Mutations in a helical minibinder against GreA

The starting design is an 88-residue minibinder that lays two helices against transcription elongation factor GreA from Bradyrhizobium genosp. SA-3. Every structure and every effect on binding described here is predicted by computation, not measured.

Target sequence: MNIRAHASSAEAAEIRMTKFPMTSAGHAALQGELSRRIRIERSDLVRRIRQAIADEPNLVENSEYQVALAEQSVNEARIADLESKLARAEVVHSRRHQGLSGPQVGWSGDDQEG

Starting design: NSKEKSLKLFISQIKPNLNTMKRRAKNALETGIGLKEALSQVTWLLNDAEDIIKEYEKAAGVKVDDKEIEKKLKEVKELLEELKKEIQ

Predicted complex (target, then binder):
């Protein structure tokens, strides 16, 4: 019998408060993706939606509009996700400040104190 | 009719975008984090929504006369004014 705990709003809230450790390169990569999705992809989708409306105002029969709107929804969701991660990002420089190995192999087992 | 169905589809597609704008602005106001980014992005999205409404009205020959959309537009604009005050 498998009783799964449904991940509800409480689990989602804890995930939002969780810091996201990442390298400086990883942080820059996320910033670059966010910038591209806002400056390029969002603008392109807006232009496509406006052109689709101009081409066929009966939106029920307008597959170009519906496809572009679905792509916009995906892009905006990714933007929101990136913004959340970047707001909680913790950039780590373990090679420069923590020597060769910050995390130790036995780290996860060190909490035993009977 | 087809105009009525198209209008209902348009309205149902705009409302979630307005709700997202409200949520982004409220989160920034509540946390104090990302106020300038929220102001910039919500302003851009609101202008886009208003422009798309006008473009649809022109192309379809209808009015988007929906009280819930008018209320949400007003609420987003009020949140934008609050963001501006917090940044100053």
């Amino acid at each position: 019998m498998n009783i799964r705990a449904h991940a509800s709003s409480a689990e989602a809230a804890e995930i939002r408060m969780t810091k996201f450790p990442m390298t400086s390169a990883g942080h820059a990569a996320l910033q670059g993706e966010l910038s591209r999705r806002i400056r390029i992809e969002r603008s392109d989708l807006v232009r496509r939606i406006r052109q689709a409306i101009a081409d066929e105002p009966n939106l029920v029969e307008n597959s170009e509009y519906q496809v572009a709107l679905a792509e916009q929804s995906v892009n905006e969701a990714r933007i929101a996700d990136l913004e959340s991660k970047l707001a909680r990002a913790e950039v780590v420089h373990s090679r420069r400040h923590q020597g060769l190995s910050g995390p130790q192999v036995g780290w996860s087992g060190d909490d035993q104190e009977g | 009719n087809s105009k009525e169905k198209s209008l209902k589809l348009f309205i149902s597609q705009i409302k979630p975008n307005l709700n997202t704008m409200k949520r982004r602005a409220k989160n920034a106001l509540e946390t104090g984090i990302g106020l300038k980014e929220a102001l910039s992005q919500v302003t851009w999205l609101l202008n886009d929504a208003e422009d798309i409404i006008k473009e649809y009205e022109k192309a379809a020959g209808v009015k988007v006369d929906d009280k819930e959309i008018e209320k949400k537009l007003k609420e987003v604009k009020e949140l934008l004014e609050e963001l501006k005050k917090e940044i100053q």

On the binder's first helix, S6, L9 and F10 meet a target loop running from P57 to V60. Farther along, binder Q13 rests on target L69, and binder R24 pairs with target E76. The second helix follows a helical stretch of the target: binder Q41, W44 and L45 gather around target R42, and binder D48, D51 and E55 form salt bridges with target R50. Toward the end of this helix, binder Y56 lies against target I53 and L59, and binder A59 against target P57. This design is the current lead as the trials begin.

Trial 1 is F10→N, in the first helix, where the phenylalanine rests against target L59. The variant scores far below the current lead, and no reliable bound arrangement is predicted. A small polar amide is probably a poor substitute for a nonpolar ring beside a leucine. F10 stays.

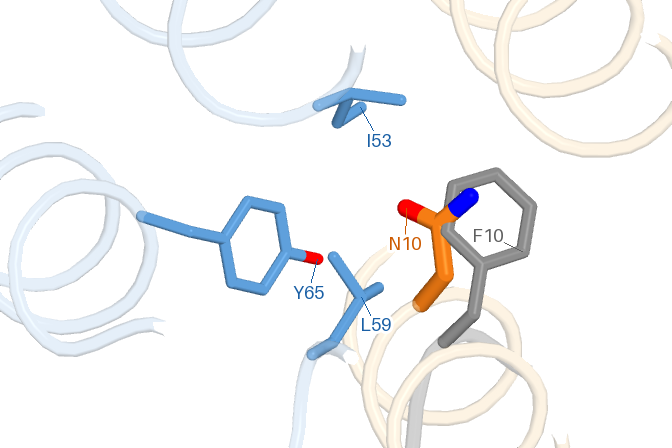
F10→N overlaid on the earlier design, with the old side chain in gray, the new one in orange and target I53, L59 and Y65 in blue. Throughout, dashed lines are the polar contacts of just the one model drawn; some don't hold up in repeat predictions, and the text doesn't count them.

Trial 2 makes S6→F. This first-helix serine hydrogen-bonds to the backbone of target P57 and L59 and touches target N58. Predicted affinity is much lower. The phenylalanine lies against target N58 and V60 but has no hydroxyl to offer the backbone. Elsewhere, binder Q13 gains contact with target Y65, and binder R24 loses its hydrogen bond to the backbone of target E76. The new packing apparently cannot replace the serine's bonds to the loop.

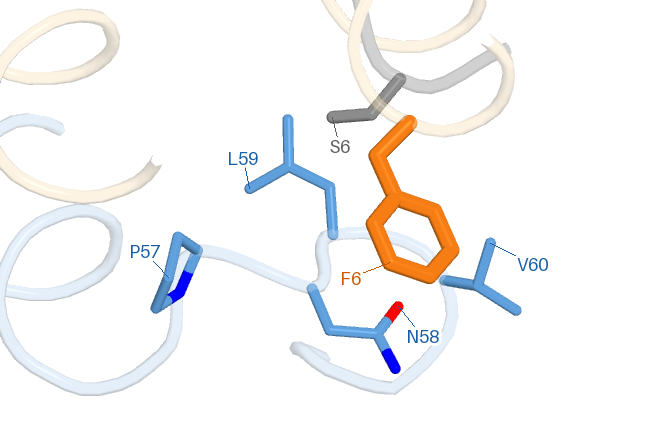
S6→F beside target P57, N58, L59 and V60.

Trial 3 combines S2→D + K5→R + N17→E, all in the first helix. The original residues only graze target N58, V60 and Q72, respectively. The combination scores far below the current lead and cannot be placed on the target with confidence. Repulsion between the new glutamate and nearby target E76 is one possibility, but the effects of the three mutations cannot be separated.

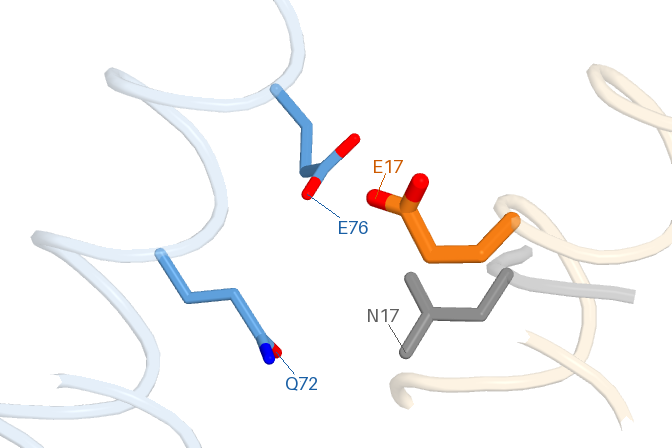
N17→E overlaid on the earlier design, near target Q72 and E76.

Trial 4, L45→Y, changes a second-helix leucine that lies against target R42. Predicted affinity is lower, so the leucine stays. The tyrosine still touches that arginine, but binder Q41 loses its hydrogen bond to it. The larger ring may disturb the way these neighbors fit together.

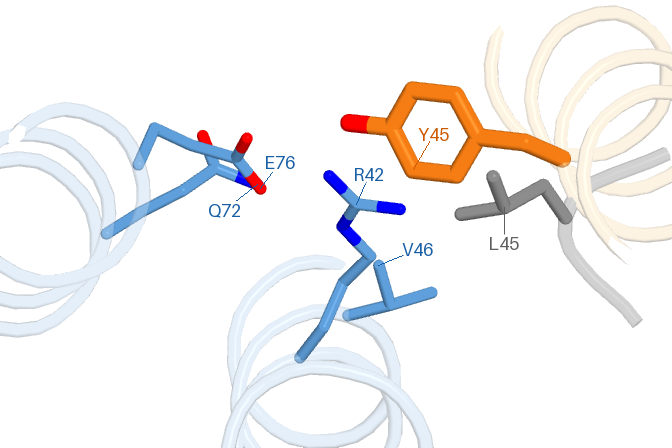
L45→Y with target R42, V46, Q72 and E76.

Trial 5 applies F10→W to the ring that contacts target L59. This scores far below the current lead, and the binder's position on the target becomes uncertain. Tryptophan is aromatic and largely nonpolar, so those properties alone are not enough. Its bulk or shape may not suit the space.

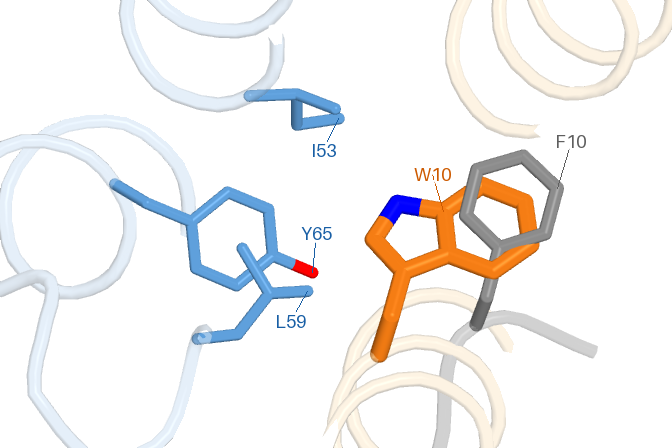
F10→W among target I53, L59 and Y65.

Trial 6 is K5→F + S6→I + F10→N. Binder K5 brushes target V60, while the serine bonds to the target loop's backbone and the phenylalanine meets target L59. Predicted affinity is much lower, with no dependable model of the complex. F10→N was very costly alone and could account for this, although removing the serine hydroxyl may add to the loss. Nothing can be concluded about K5→F.

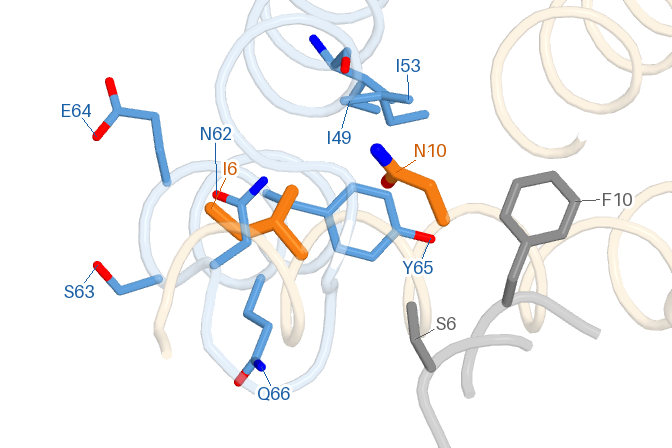
S6→I + F10→N overlaid on the earlier design, with target residues including I49, I53, Y65 and Q66.

Trial 7 tests Y56→V in the second helix, where the tyrosine spans target I53 and L59. The result scores far below the current lead. Valine reaches target L59 but not I53, and binder F10 also loses contact with that leucine. Binder S6 gains contacts with target N58 and L59, and binder Q13 a hydrogen bond to target Y65, without making up the difference. The tyrosine likely completes a hydrophobic cluster that valine is too short to fill.

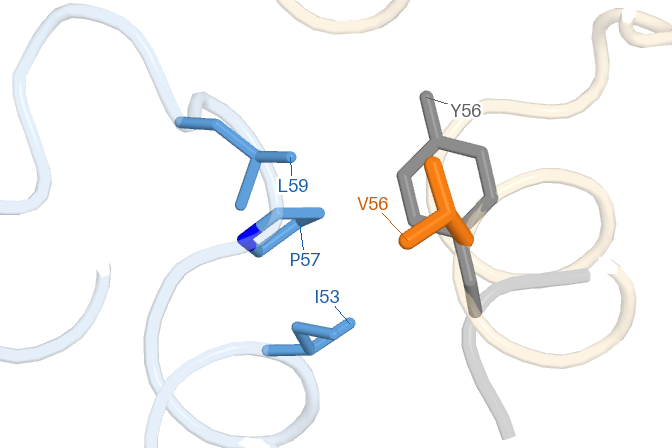
Y56→V next to target I53, P57 and L59.

Trial 8 is R24→K, in the first helix. The arginine forms a salt bridge with target E76 and hydrogen-bonds to its backbone, while sitting near the positive charge of target R42. Predicted affinity is higher, and this variant becomes the current lead. The lysine pairs with target E83 instead and remains close to target R42. Binder W44 moves from target R42 and V46 to target I38, and binder E55 gains contact with target I53. Binder D48 loses its salt bridge to target R50, and binder E37 comes near the like charge of target E83. The rearranged interface may fit better overall, but these mixed changes point to no single cause.

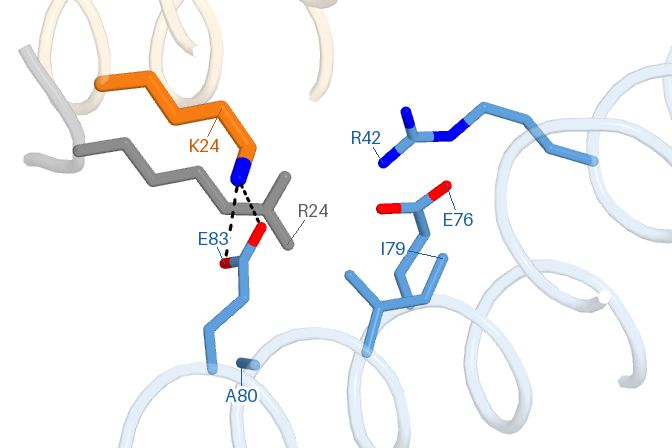
R24→K with target R42, E76, I79, A80 and E83.

Trial 9 makes F10→L on the design that now carries K24. The phenylalanine's partner is still target L59. The variant scores far below the current lead and yields no trustworthy placement. Leucine keeps the position hydrophobic, so the loss suggests that reach and shape matter as well.

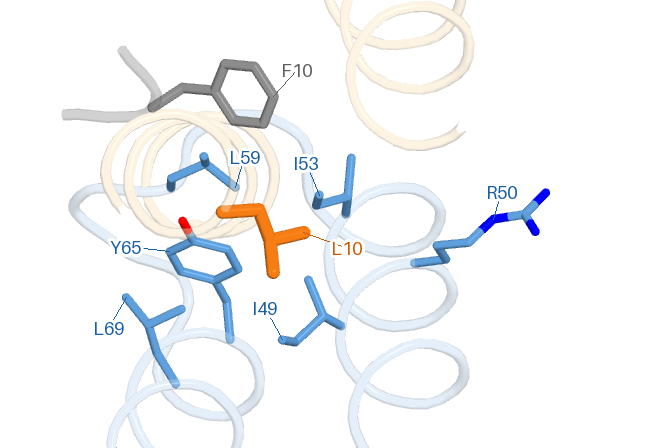
F10→L overlaid on the earlier design, with target residues including I53, L59 and Y65.

Trial 10, S6→A, changes the serine that hydrogen-bonds to the backbone of target P57 and L59. Predicted affinity is lower, and S6 is kept. Alanine fits against target N58 and L59 without those bonds, while binder W44 shifts from target I38 to target R42, S43 and V46. With both a small and a large nonpolar replacement scoring below serine, the hydroxyl is the likely source of its advantage.

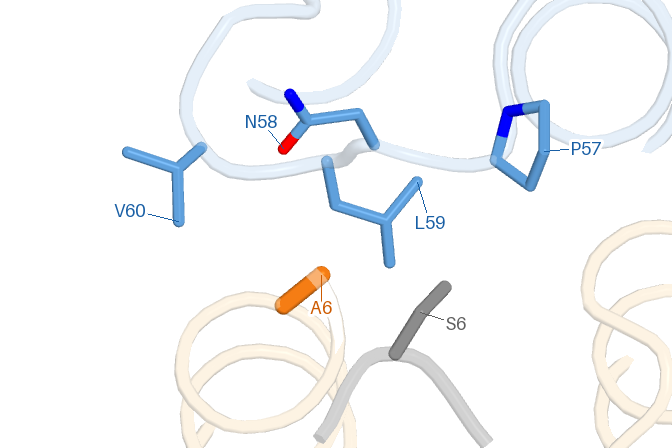
S6→A at the target loop of P57, N58, L59 and V60.

Trial 11 brings together Q13→H + K22→I + W44→E. In the binder's first helix, Q13 touches target L69 and K22 has no lasting target contact. In its second, W44 rests on target I38. The combination scores above the current lead and replaces it, so all three mutations go forward with K24.

Binder H13 now lies against target Y65 as well as L69, and binder L9 also reaches that tyrosine. Binder I22 makes no steady contact, and binder E44 only skims target S43. Binder E37 is no longer close to target E83, while binder E55 and A59 lose touch with target I53. Better packing around the tyrosine, less repulsion between acids, or an added negative charge near the target's arginines could each help, but no single mutation can be credited.

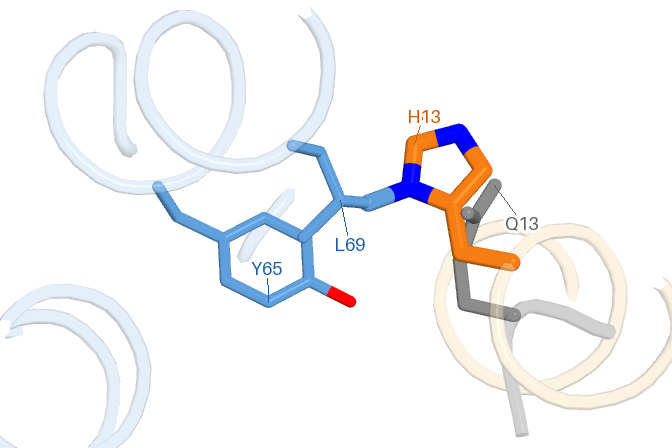
Q13→H beside target Y65 and L69.

Trial 12 puts L45→Q at the leucine lying against target R42. Predicted affinity is essentially unchanged, and the mutation is not carried forward. Glutamine keeps the same contact. Taken with the tyrosine variant, this suggests that the position accepts polarity more readily than bulk.

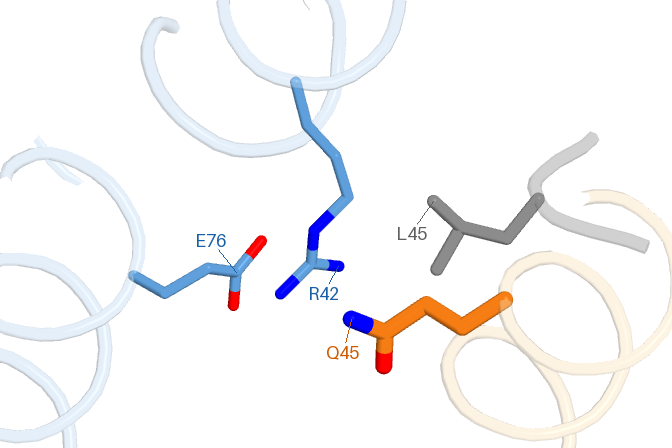
L45→Q near target R42 and E76.

Trial 13 is S2→Q, at the start of the first helix, where serine makes only glancing contact with target N58. It scores about level with the current lead, which is retained. Glutamine extends toward target N58, V60 and E61, but probably touches them too lightly to matter.

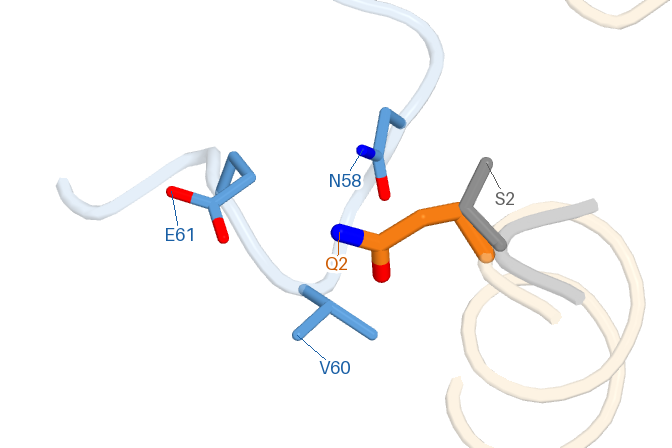
S2→Q with target N58, V60 and E61.

Trial 14 combines F10→M + D51→H + I52→M. Binder F10 contacts target L59. On the second helix, D51 forms a salt bridge with target R50, and I52 leans on the same arginine. Predicted affinity stays about the same, and none of the mutations is kept. Binder M10 reaches target I53 and L59, binder H51 trades the salt bridge for packing against target R50, and binder M52 spreads over target I49, R50 and I53. Binder S2 gains a hydrogen bond to target N58, while binder E55 loses its packing against target R50. Flexible methionine may fill the phenylalanine's space where the other replacements could not, or the accompanying mutations may offset a loss.

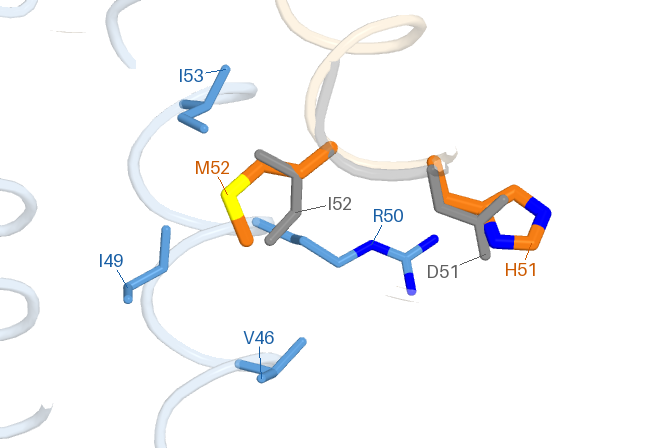
I52→M + D51→H alongside target V46, I49, R50 and I53.

Trial 15 is S6→F + L9→E + K24→R, all in the first helix. The serine bonds to the target loop's backbone, the leucine contacts target L59, Y65 and Q66, and the lysine pairs with target E83. This set scores below the current lead. Binder F6 touches target N58 without the backbone bonds, and binder E9 meets target V60 in place of the leucine's partners. Binder D51 goes from a salt bridge to simple contact with target R50, and binder I52 gains target V46 and I49. Binder R24 keeps the bridge to target E83, so that pairing is not unique to lysine. The changes beside the loop are plausible causes, especially as S6→F was costly alone.

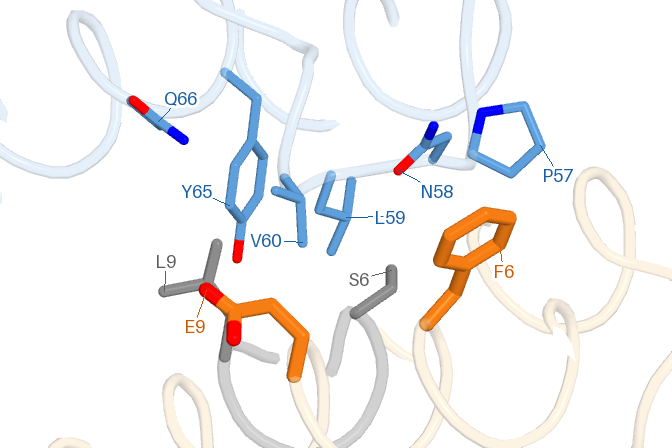
S6→F + L9→E with the target's P57 to V60 loop, Y65 and Q66.

Trial 16 makes N17→V + D51→Q + A60→F. Binder N17 now hydrogen-bonds to target Q72, binder D51 pairs with target R50, and binder A60, in the second helix, just reaches target P57. There is no clear change in predicted affinity, and the current lead stands. The valine hardly contacts target Q72, the glutamine hydrogen-bonds to target R50, and the phenylalanine covers target P57 and N58. Added packing may balance weaker polar contacts, or each change may matter little.

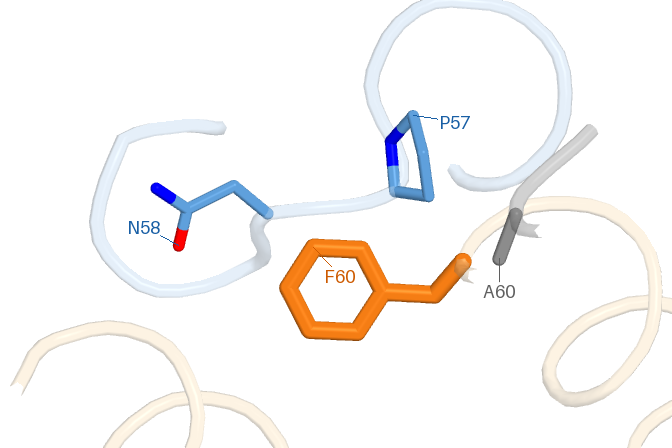
A60→F next to target P57 and N58.

Trial 17 tests E55→H in the second helix. The glutamate lies along target R50 and forms a salt bridge with it. Predicted affinity is much lower. Histidine finds no stable partner, and the binder shifts on the target. Binder F10 leaves target L59 for Y65, binder L9 loses that tyrosine, binder S6 moves its packing from target N58 to L59, and binder Q41 settles against target R42. The glutamate's charge pair probably helps hold the whole binder in register.

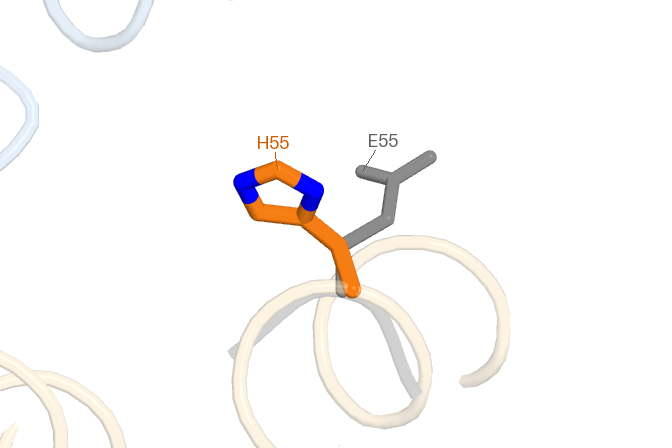
E55→H, with the earlier binder overlaid on the variant and no target residues drawn.

Trial 18, N17→H, replaces the first-helix asparagine that hydrogen-bonds to target Q72. The variant scores roughly even with the current lead and is not adopted. Histidine rests against that glutamine without the bond. Binder I52 gains contact with target I49, and binder E55 and A59 with target I53, while binder L9 loses target Y65. The hydrogen bond appears to be replaceable.

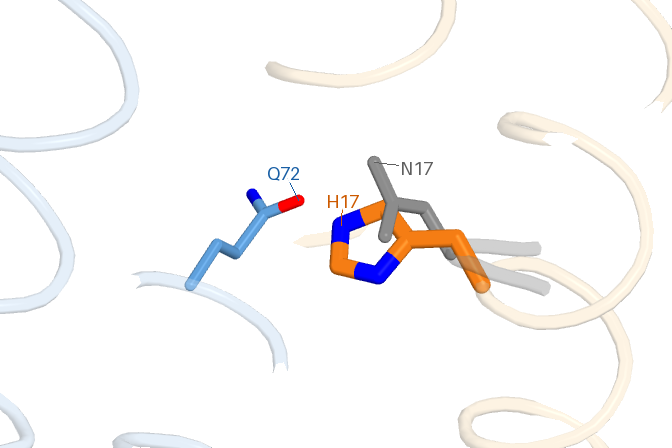
N17→H beside target Q72.

Trial 19 is A59→Y, at the second-helix alanine that touches target P57. Predicted affinity is about the same, so the alanine stays. Tyrosine reaches target I53, A54 and P57, while binder E55 loses its packing against target R50. There seems to be room for a large ring at this edge, but the broader contact brings no net gain.

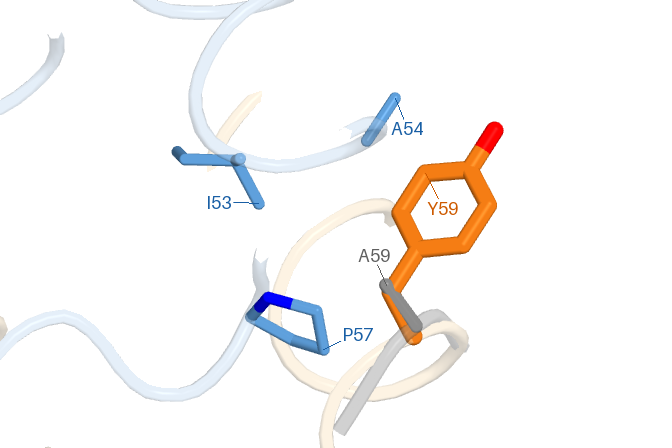
A59→Y with target I53, A54 and P57.

The best design overall is the one from trial 11, carrying Q13→H + K22→I + R24→K + W44→E. It scores above the starting design, and its interface is predicted with confidence.

Final design: NSKEKSLKLFISHIKPNLNTMIRKAKNALETGIGLKEALSQVTELLNDAEDIIKEYEKAAGVKVDDKEIEKKLKEVKELLEELKKEIQ

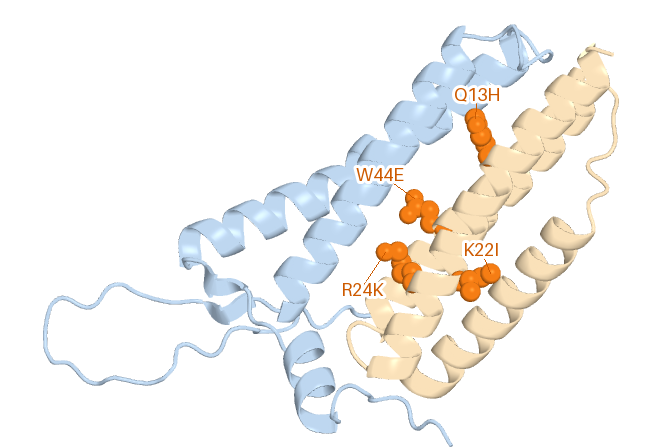
The final complex, with the target in pale blue, the binder in pale orange and the side chains that differ from the start as orange spheres.

Against this target, the predictions favor a close fit to the P57 to V60 loop and neighboring I53. Binder position 6 does best with serine, whose hydroxyl bonds to the loop backbone, and binder L9, F10 and Y56 surround target L59 with nonpolar surface. The changes to avoid are a nonpolar residue at position 6, a short one such as valine at 56, and asparagine, leucine or tryptophan at 10. Methionine at 10 is tolerated in the one combination tried.

Along the target's helices, the predictions favor glutamate at binder position 55 to pair with target R50, whereas the charge at binder position 51 can be given up, at least alongside other mutations. Lysine is preferred to arginine at binder position 24, where it joins binder Q41 in contacting target E83. Beside target R42, binder position 45 suits a medium-sized leucine or glutamine better than tyrosine. Histidine at binder position 13, against target Y65 and L69, is favored as part of a set with binder I22 and E44. Binder positions 2, 17 and 59 each accept a larger side chain, but those tried alone leave predicted affinity about where it was.